The target is an RNase NYN domain-containing protein from Rhodobacterales: MDAKTAIFDGSNIYHFGRNNGLDAQPLGLIAHQLRVEGYRIVCFFDANIFYTLNEHGAFPRDQQHLVMMLEDIFGLRTDEIYVVPSGVQADKYVLDSLKHLPISFAVTNDQFRDYAKKYPTVMKGNQWRKGVVISKNEIKLLHYRLQNPIRLN

The starting design is a 70-residue minibinder: NSDNYLEPELFVKIMVAADEYAKLKGTSIEVLVEIIVEILSKEFDLSPRKKELARAAIRIVLRRARRRLQ

This is the structural model for those sequences.
């Protein structure tokens, strides 16, 4: 039975959460709901995620960068988190995942327009990417209806 | 072309191979790791350093894939 996969552009969704006063909550809540719906969760972070979280006061500046801290901050499992190497773009890991995983979509607000010529088949139509929005106190995915609504208090 | 990380295409093909080979319940993880490394070596130029990175990643992803089949 082929796995179905939700591929998160983790740094992008974190910044969405910050911009909406929700910090890491949207990423974790969406990942939890999709996991309940039977998706494998694969979340890529840029290597600077630890610096970004420290700069935003998420943990002490002098603390070691540990994947286990990302578990607690984002509500993700260790086996769902992939921090890409320094100097490497997470975008290519997201897009290559879509290219090679037959039942998959990306969760991100980045349209990856700079990659359109390199990934024309992957980035065809509107089903490869599920953008994240907040509407009427609810976190929603564009082009995907979550089985259980994510309501904000 | 760095020996310090797995390129995106290589990493994703590890995930694909792990999904396929995890279905072989009677074969140990370590045997499957070596099978997958050999298959990938035919497509990618894997230095000894890169093979070690691949083995580590394959082992993790194989275990994840097997848990999902339960």

The site on the target combines strand residues (R40, F44, Y82), a helical face running from K92 to H100, a second helical patch (T78, D79) and a loop bearing P85 and V88. The binder lays helix 1 across the strands and the helical face, rests its Y5 on the loop, and reaches target T78, D79 and R40 with helix 3. All structures here are modeled, so every effect on binding is a prediction, not a measurement. Each variant is made from the running best and compared with it.

Can V37L, in binder helix 2, be regarded as beneficial for predicted engagement of the target?

Result: Yes, it is beneficial, and V37L is carried forward. Neither valine nor leucine keeps a steady contact with the target, so the interface does not explain the gain. The larger leucine may improve packing within the binder.

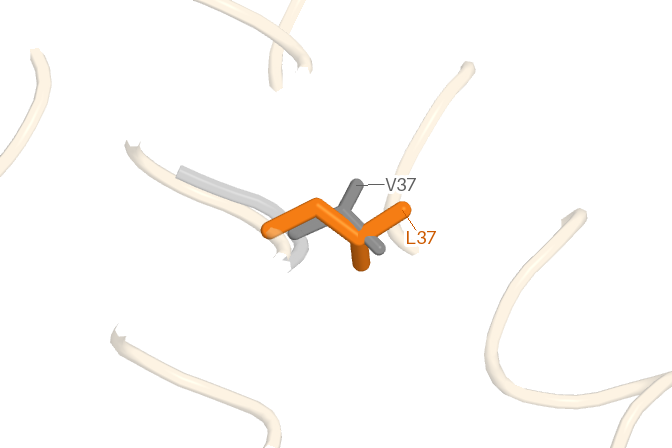
V37L, with the old side chain gray and the new one orange; target residues, blue in other close-ups, are too distant to appear. Throughout, dashed lines are the polar contacts of just the one model drawn; only those that persist from model to model count as bonds in the text.

Is the F11W variant, altered in helix 1, predicted to be affinity-enhancing, affinity-reducing or neutral?

Result: Strongly affinity-reducing in the prediction. Binder F11 nestles among the target aromatics F44, Y82 and Y93, whereas the tryptophan variant cannot be placed reliably. Tryptophan is aromatic too, but its double ring is probably too bulky for this space.

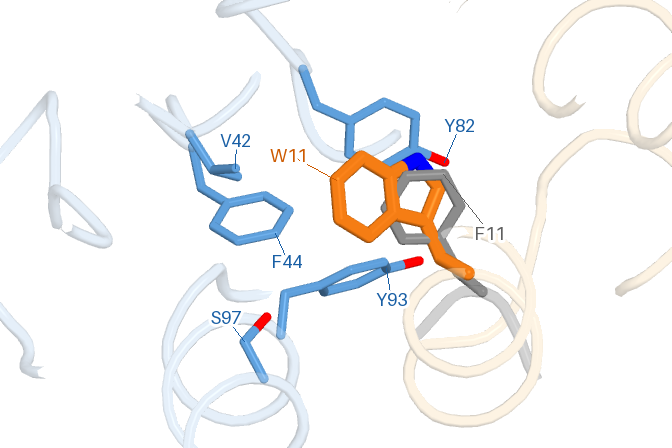
F11W beside target V42, F44, Y82, Y93 and S97.

What is the impact on modeled binding strength of P8E and D19Q in helix 1 together with R64Y in helix 3?

Result: Modeled binding strength decreases sharply. In the running best, binder P8 lies against target K92, Y93 and D96, and binder D19 forms a salt bridge with target R40. Binder R64 hydrogen-bonds to target Y82 and the backbone of T78 and D79. The variant has no dependable bound arrangement. Losing the salt bridge or putting an acid near target D96 could hurt, but no replacement can be blamed alone.

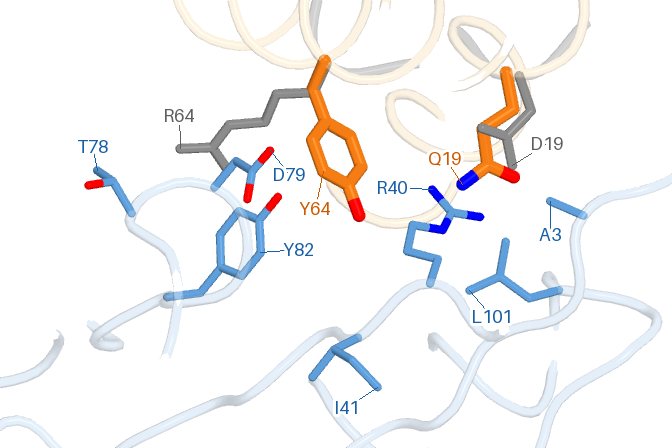
R64Y and D19Q laid onto the earlier design's pose, with target residues including R40, T78, D79 and Y82.

Can R68K, in helix 3, be expected to benefit engagement of the target?

Result: No, it is predicted to be highly detrimental. Binder R68 leans on target R40 despite their shared positive charge, and with lysine the binder's placement becomes uncertain. The flat guanidinium groups of two arginines can stack, and lysine may fail because it keeps the repulsion without offering that shape.

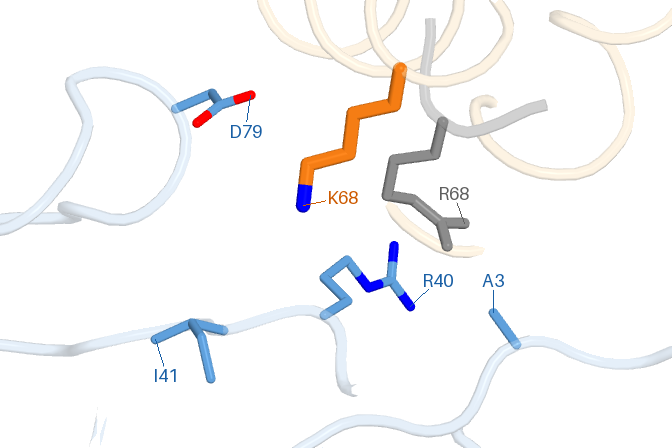
R68K near target A3, R40, I41 and D79.

How should E9Y, in helix 1, be classified for predicted affinity: enhancing, reducing or neutral?

Result: It reduces predicted affinity. Binder E9 hydrogen-bonds through its backbone to target D96, and the variant yields no trustworthy pose. Tyrosine could make the same backbone bond, so that contact does not explain the loss. An acidic side chain may simply suit the start of this helix better.

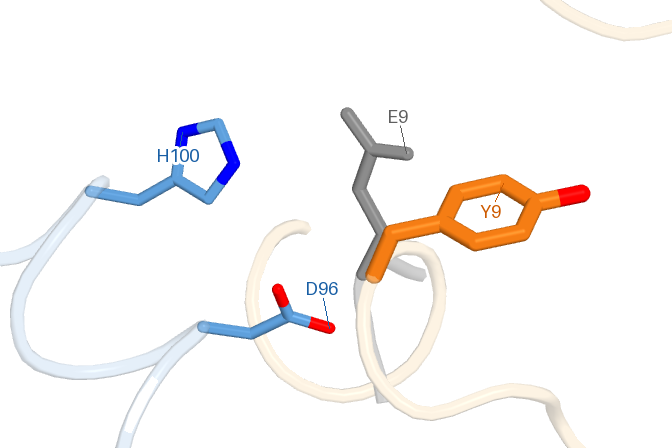
E9Y beside target D96 and H100.

What impact do P8M, V12H and K13Q, all in helix 1, have on computed binding strength?

Result: Computed binding strength falls steeply. Binder P8 and V12 together cover target K92, Y93, D96, S97 and H100, while binder K13 only grazes that histidine. The variant's position is unresolved. Compact side chains probably let the two helices approach closely, though the replacements are not tested separately.

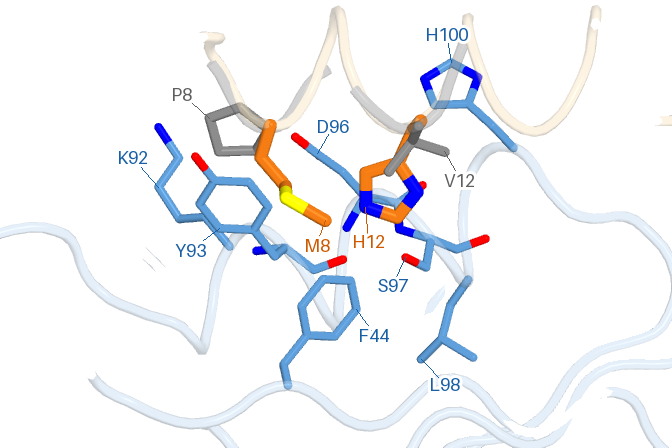
V12H and P8M laid onto the earlier design's pose, with target residues including K92, Y93, D96, S97 and H100.

Can I60D, in helix 3, be regarded as beneficial for modeled engagement?

Result: Yes, it is beneficial, and I60D joins V37L in the running best. Neither residue at position 60 touches the target consistently, but contacts appear elsewhere. Binder E9 hydrogen-bonds to target H100, binder M15 meets target Y82, and binder R64 bonds to the backbone of target I81. The effect seems indirect, perhaps a small shift in how the helices sit.

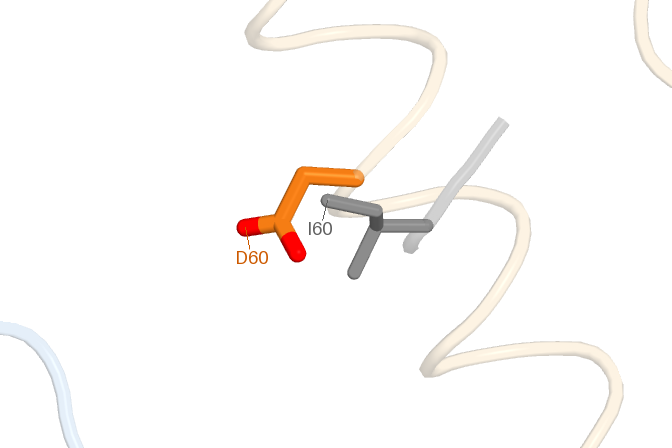
I60D, with no target residue near enough to be drawn.

Is the variant with E9Q and F11L in helix 1 and V61P in helix 3 expected to be affinity-enhancing, affinity-reducing or neutral?

Result: It is expected to be strongly affinity-reducing. Beforehand, binder E9 bonds to target D96 and H100, binder F11 occupies the aromatic cluster, and binder V61 brushes target Y82. Afterward, no convincing complex emerges. Leucine gives up the ring, glutamine removes a charge and proline tends to break a helix, so any of them could contribute.

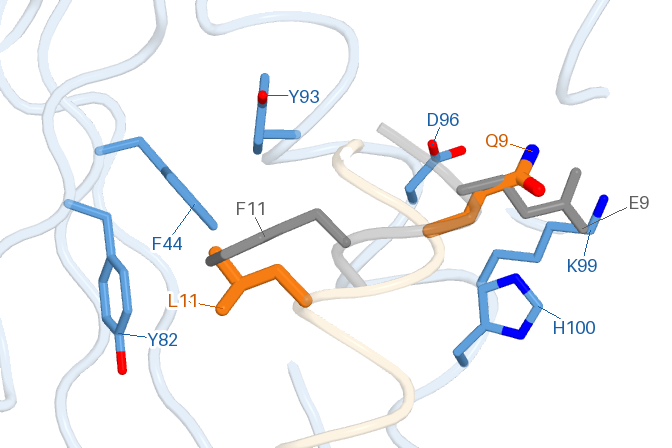
F11L and E9Q with target F44, Y82, Y93, D96, K99 and H100.

How does R68A, in helix 3, affect predicted binding strength?

Result: Predicted binding strength decreases. Alanine loses the packing against target R40 and only skims target R77 and D79. Removing the like-charge pairing brings no net benefit, which suggests that the arginine's contact outweighs its repulsion. The loss is milder than with lysine earlier, possibly because alanine at least carries no charge.

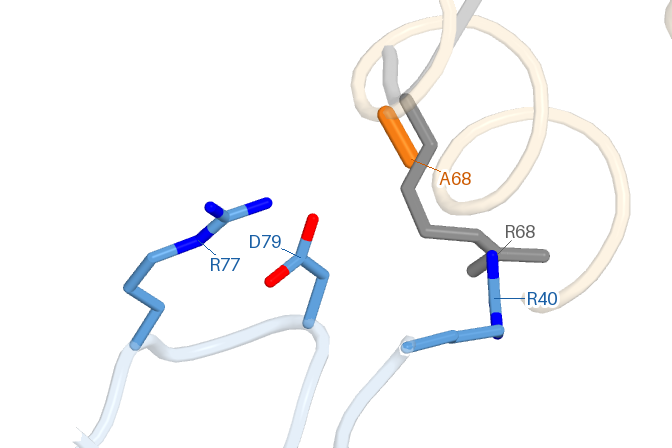
R68A near target R40, R77 and D79.

Can V16Q, in helix 1, be considered beneficial for computed engagement of the target?

Result: No, it is detrimental. Binder V16 rests against target H100, while glutamine hydrogen-bonds to that residue's backbone. Meanwhile the bond from binder E9 to the same histidine disappears. A new hydrogen bond apparently does not repay the contacts it displaces.

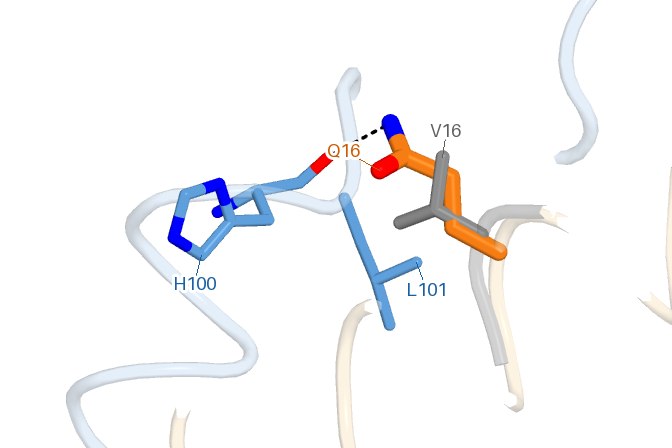
V16Q beside target H100 and L101.

How should P8N and E9L in helix 1, combined with R67E in helix 3, be classified for modeled affinity?

Result: Strongly affinity-reducing in the model. Binder P8 and E9 normally hold the target helix between K92 and H100, while binder R67 has no lasting target contact. The variant cannot be positioned with confidence. Disruption at the start of helix 1 is plausible, but the charge reversal at position 67 may also matter.

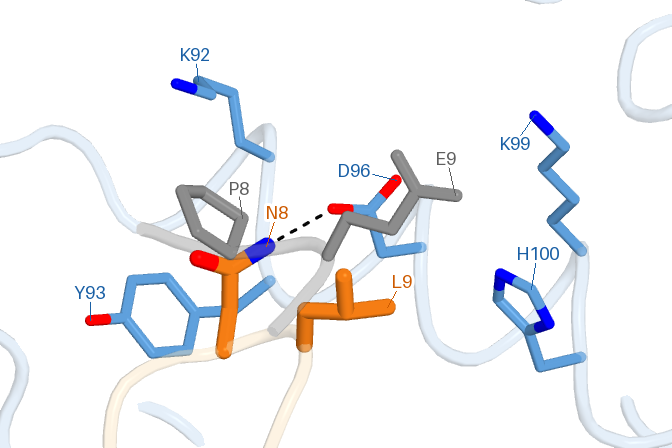
P8N and E9L with target K92, Y93, D96, K99 and H100.

What does V16A, in helix 1, do to expected binding strength?

Result: Expected binding strength decreases. Valine's packing on target H100 gives way to glancing contact with H100 and L101. Taken with the glutamine variant, this suggests a preference for moderate nonpolar bulk here.

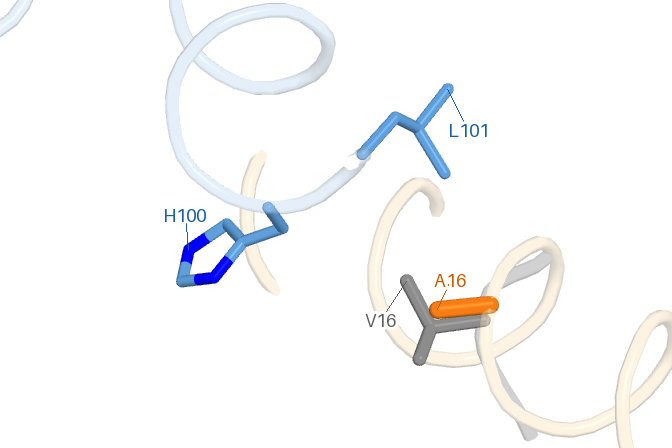
V16A beside target H100 and L101.

Can Y5W in the binder's N-terminal loop, with V61K and R64I in helix 3, be regarded as beneficial for predicted engagement?

Result: No, the combination is highly detrimental. Binder W5 keeps target P85 and V88 and adds Y93, binder K61 hydrogen-bonds to target Y82, and binder R67 gains a salt bridge to target D79. However, binder I64 touches only target D79, losing arginine's packing on Y82 and its bonds to the backbone of T78, D79 and I81. Binder E9 also loses target H100, and binder M15 loses target Y82. These losses may outweigh the gains, although each replacement's share is unknown.

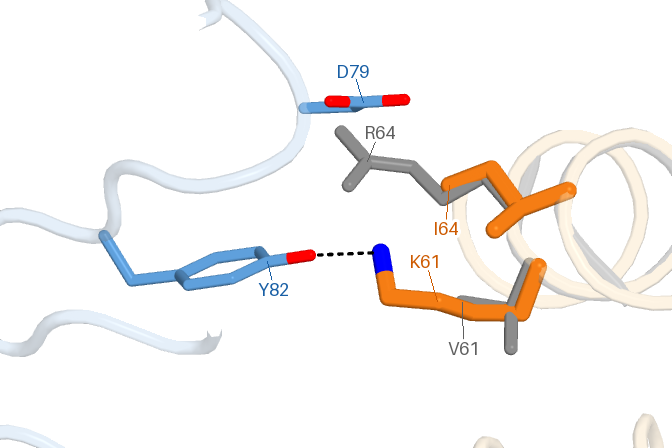
R64I and V61K near target D79 and Y82, with the old binder laid onto the new pose.

Is the variant with Y5H in the loop, L10F in helix 1 and R64K in helix 3 predicted to be affinity-enhancing, affinity-reducing or neutral?

Result: Affinity-enhancing in the prediction, and all three replacements enter the running best. Binder H5 still lies on target P85 and V88, and position 10 makes no steady target contact before or after. Binder K64 retains packing on target D79 and Y82 and the bond to the I81 backbone, but gives up those to T78 and D79. Unlike isoleucine, lysine has a side chain that can donate hydrogen bonds.

Elsewhere, binder E9 gains packing on target D96 and a salt bridge to K99, and binder M15 reaches target V42. Binder L6, F11 and V16 lose their respective contacts with target Y93, F44 and H100. The interface seems to resettle favorably, but no single replacement can take the credit.

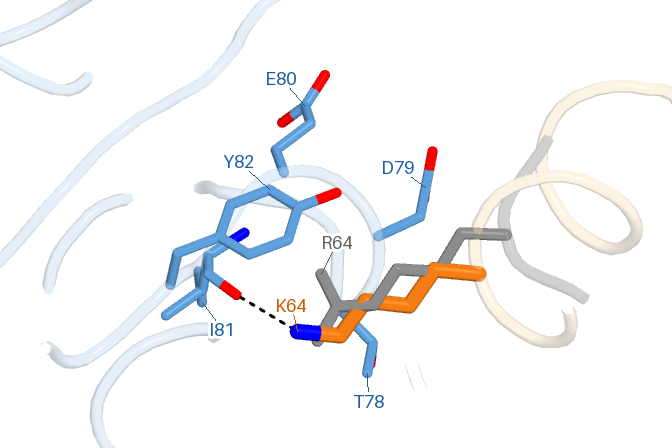
R64K with target T78, D79, E80, I81 and Y82.

What is the impact of R68Y, in helix 3, on computed binding strength?

Result: Computed binding strength decreases. Tyrosine stays against target R40 but loses target D79, while binder M15 gains target F44 and binder V16 regains target H100. Arginine may be favored because it can both lie against R40 and complement the acidic D79.

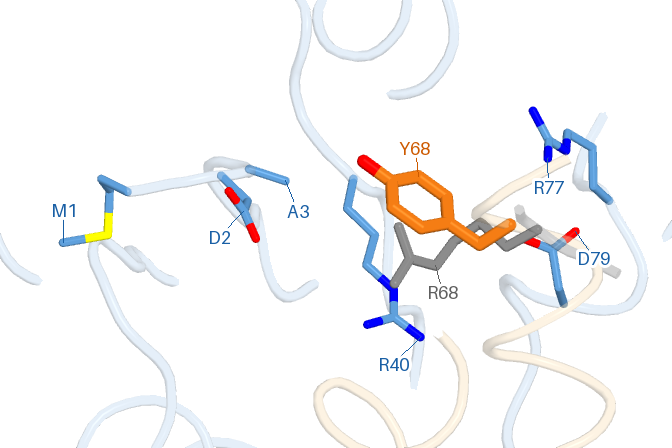
R68Y with target residues including R40, R77 and D79.

Can E52K, in helix 3, be regarded as beneficial for modeled engagement?

Result: No, it is essentially inconsequential, and the running best keeps E52. Neither side chain holds a contact with the target, which may be why the charge reversal is tolerated. Binder V16 returns to target H100 without evident benefit.

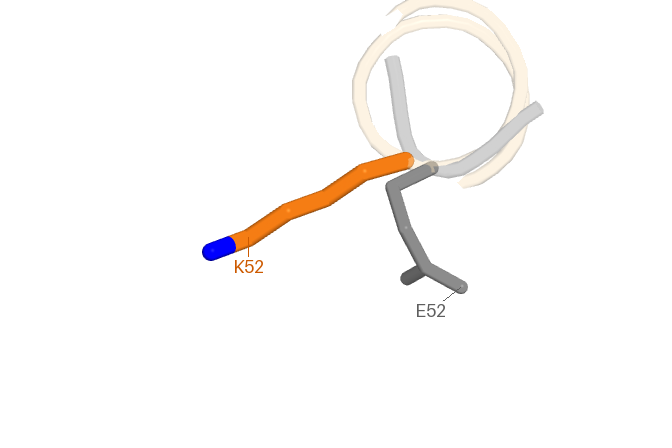
E52K, with no target residue near enough to be drawn.

The best design overall carries Y5H, L10F, V37L, I60D and R64K: NSDNHLEPEFFVKIMVAADEYAKLKGTSIEVLVEIILEILSKEFDLSPRKKELARAAIRDVLRKARRRLQ

It is predicted to be far better than the starting design, and its interface is modeled with confidence.

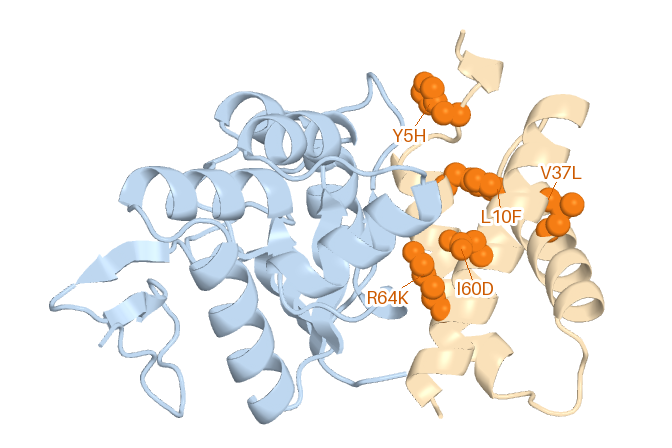
The final complex, with the target pale blue, the binder pale orange and side chains that differ from the start as orange spheres.

Against this target, the predictions favor an interface carried mainly by binder helix 1. Phenylalanine at position 11 fits against target Y82 and Y93, with binder M15 extending the nonpolar contact to target V42. Compact P8 and V12 on the binder meet the target helix, and valine is preferred at 16, although its contact comes and goes. Acids at binder positions 9 and 19 pair with target K99 and R40. The evidence for positions 8, 12, 15 and 19 is less direct, since none is changed alone.

Around this core, the predictions favor a ring at binder position 5 against target P85 and V88, a long, positive hydrogen-bond donor at 64 reaching the target backbone at I81, and arginine at 68 beside target R40 and D79. Binder L37 and D60 help without steady contacts of their own. The predictions argue against tryptophan at 11, tyrosine at 9, alanine or glutamine at 16, and lysine, alanine or tyrosine at 68.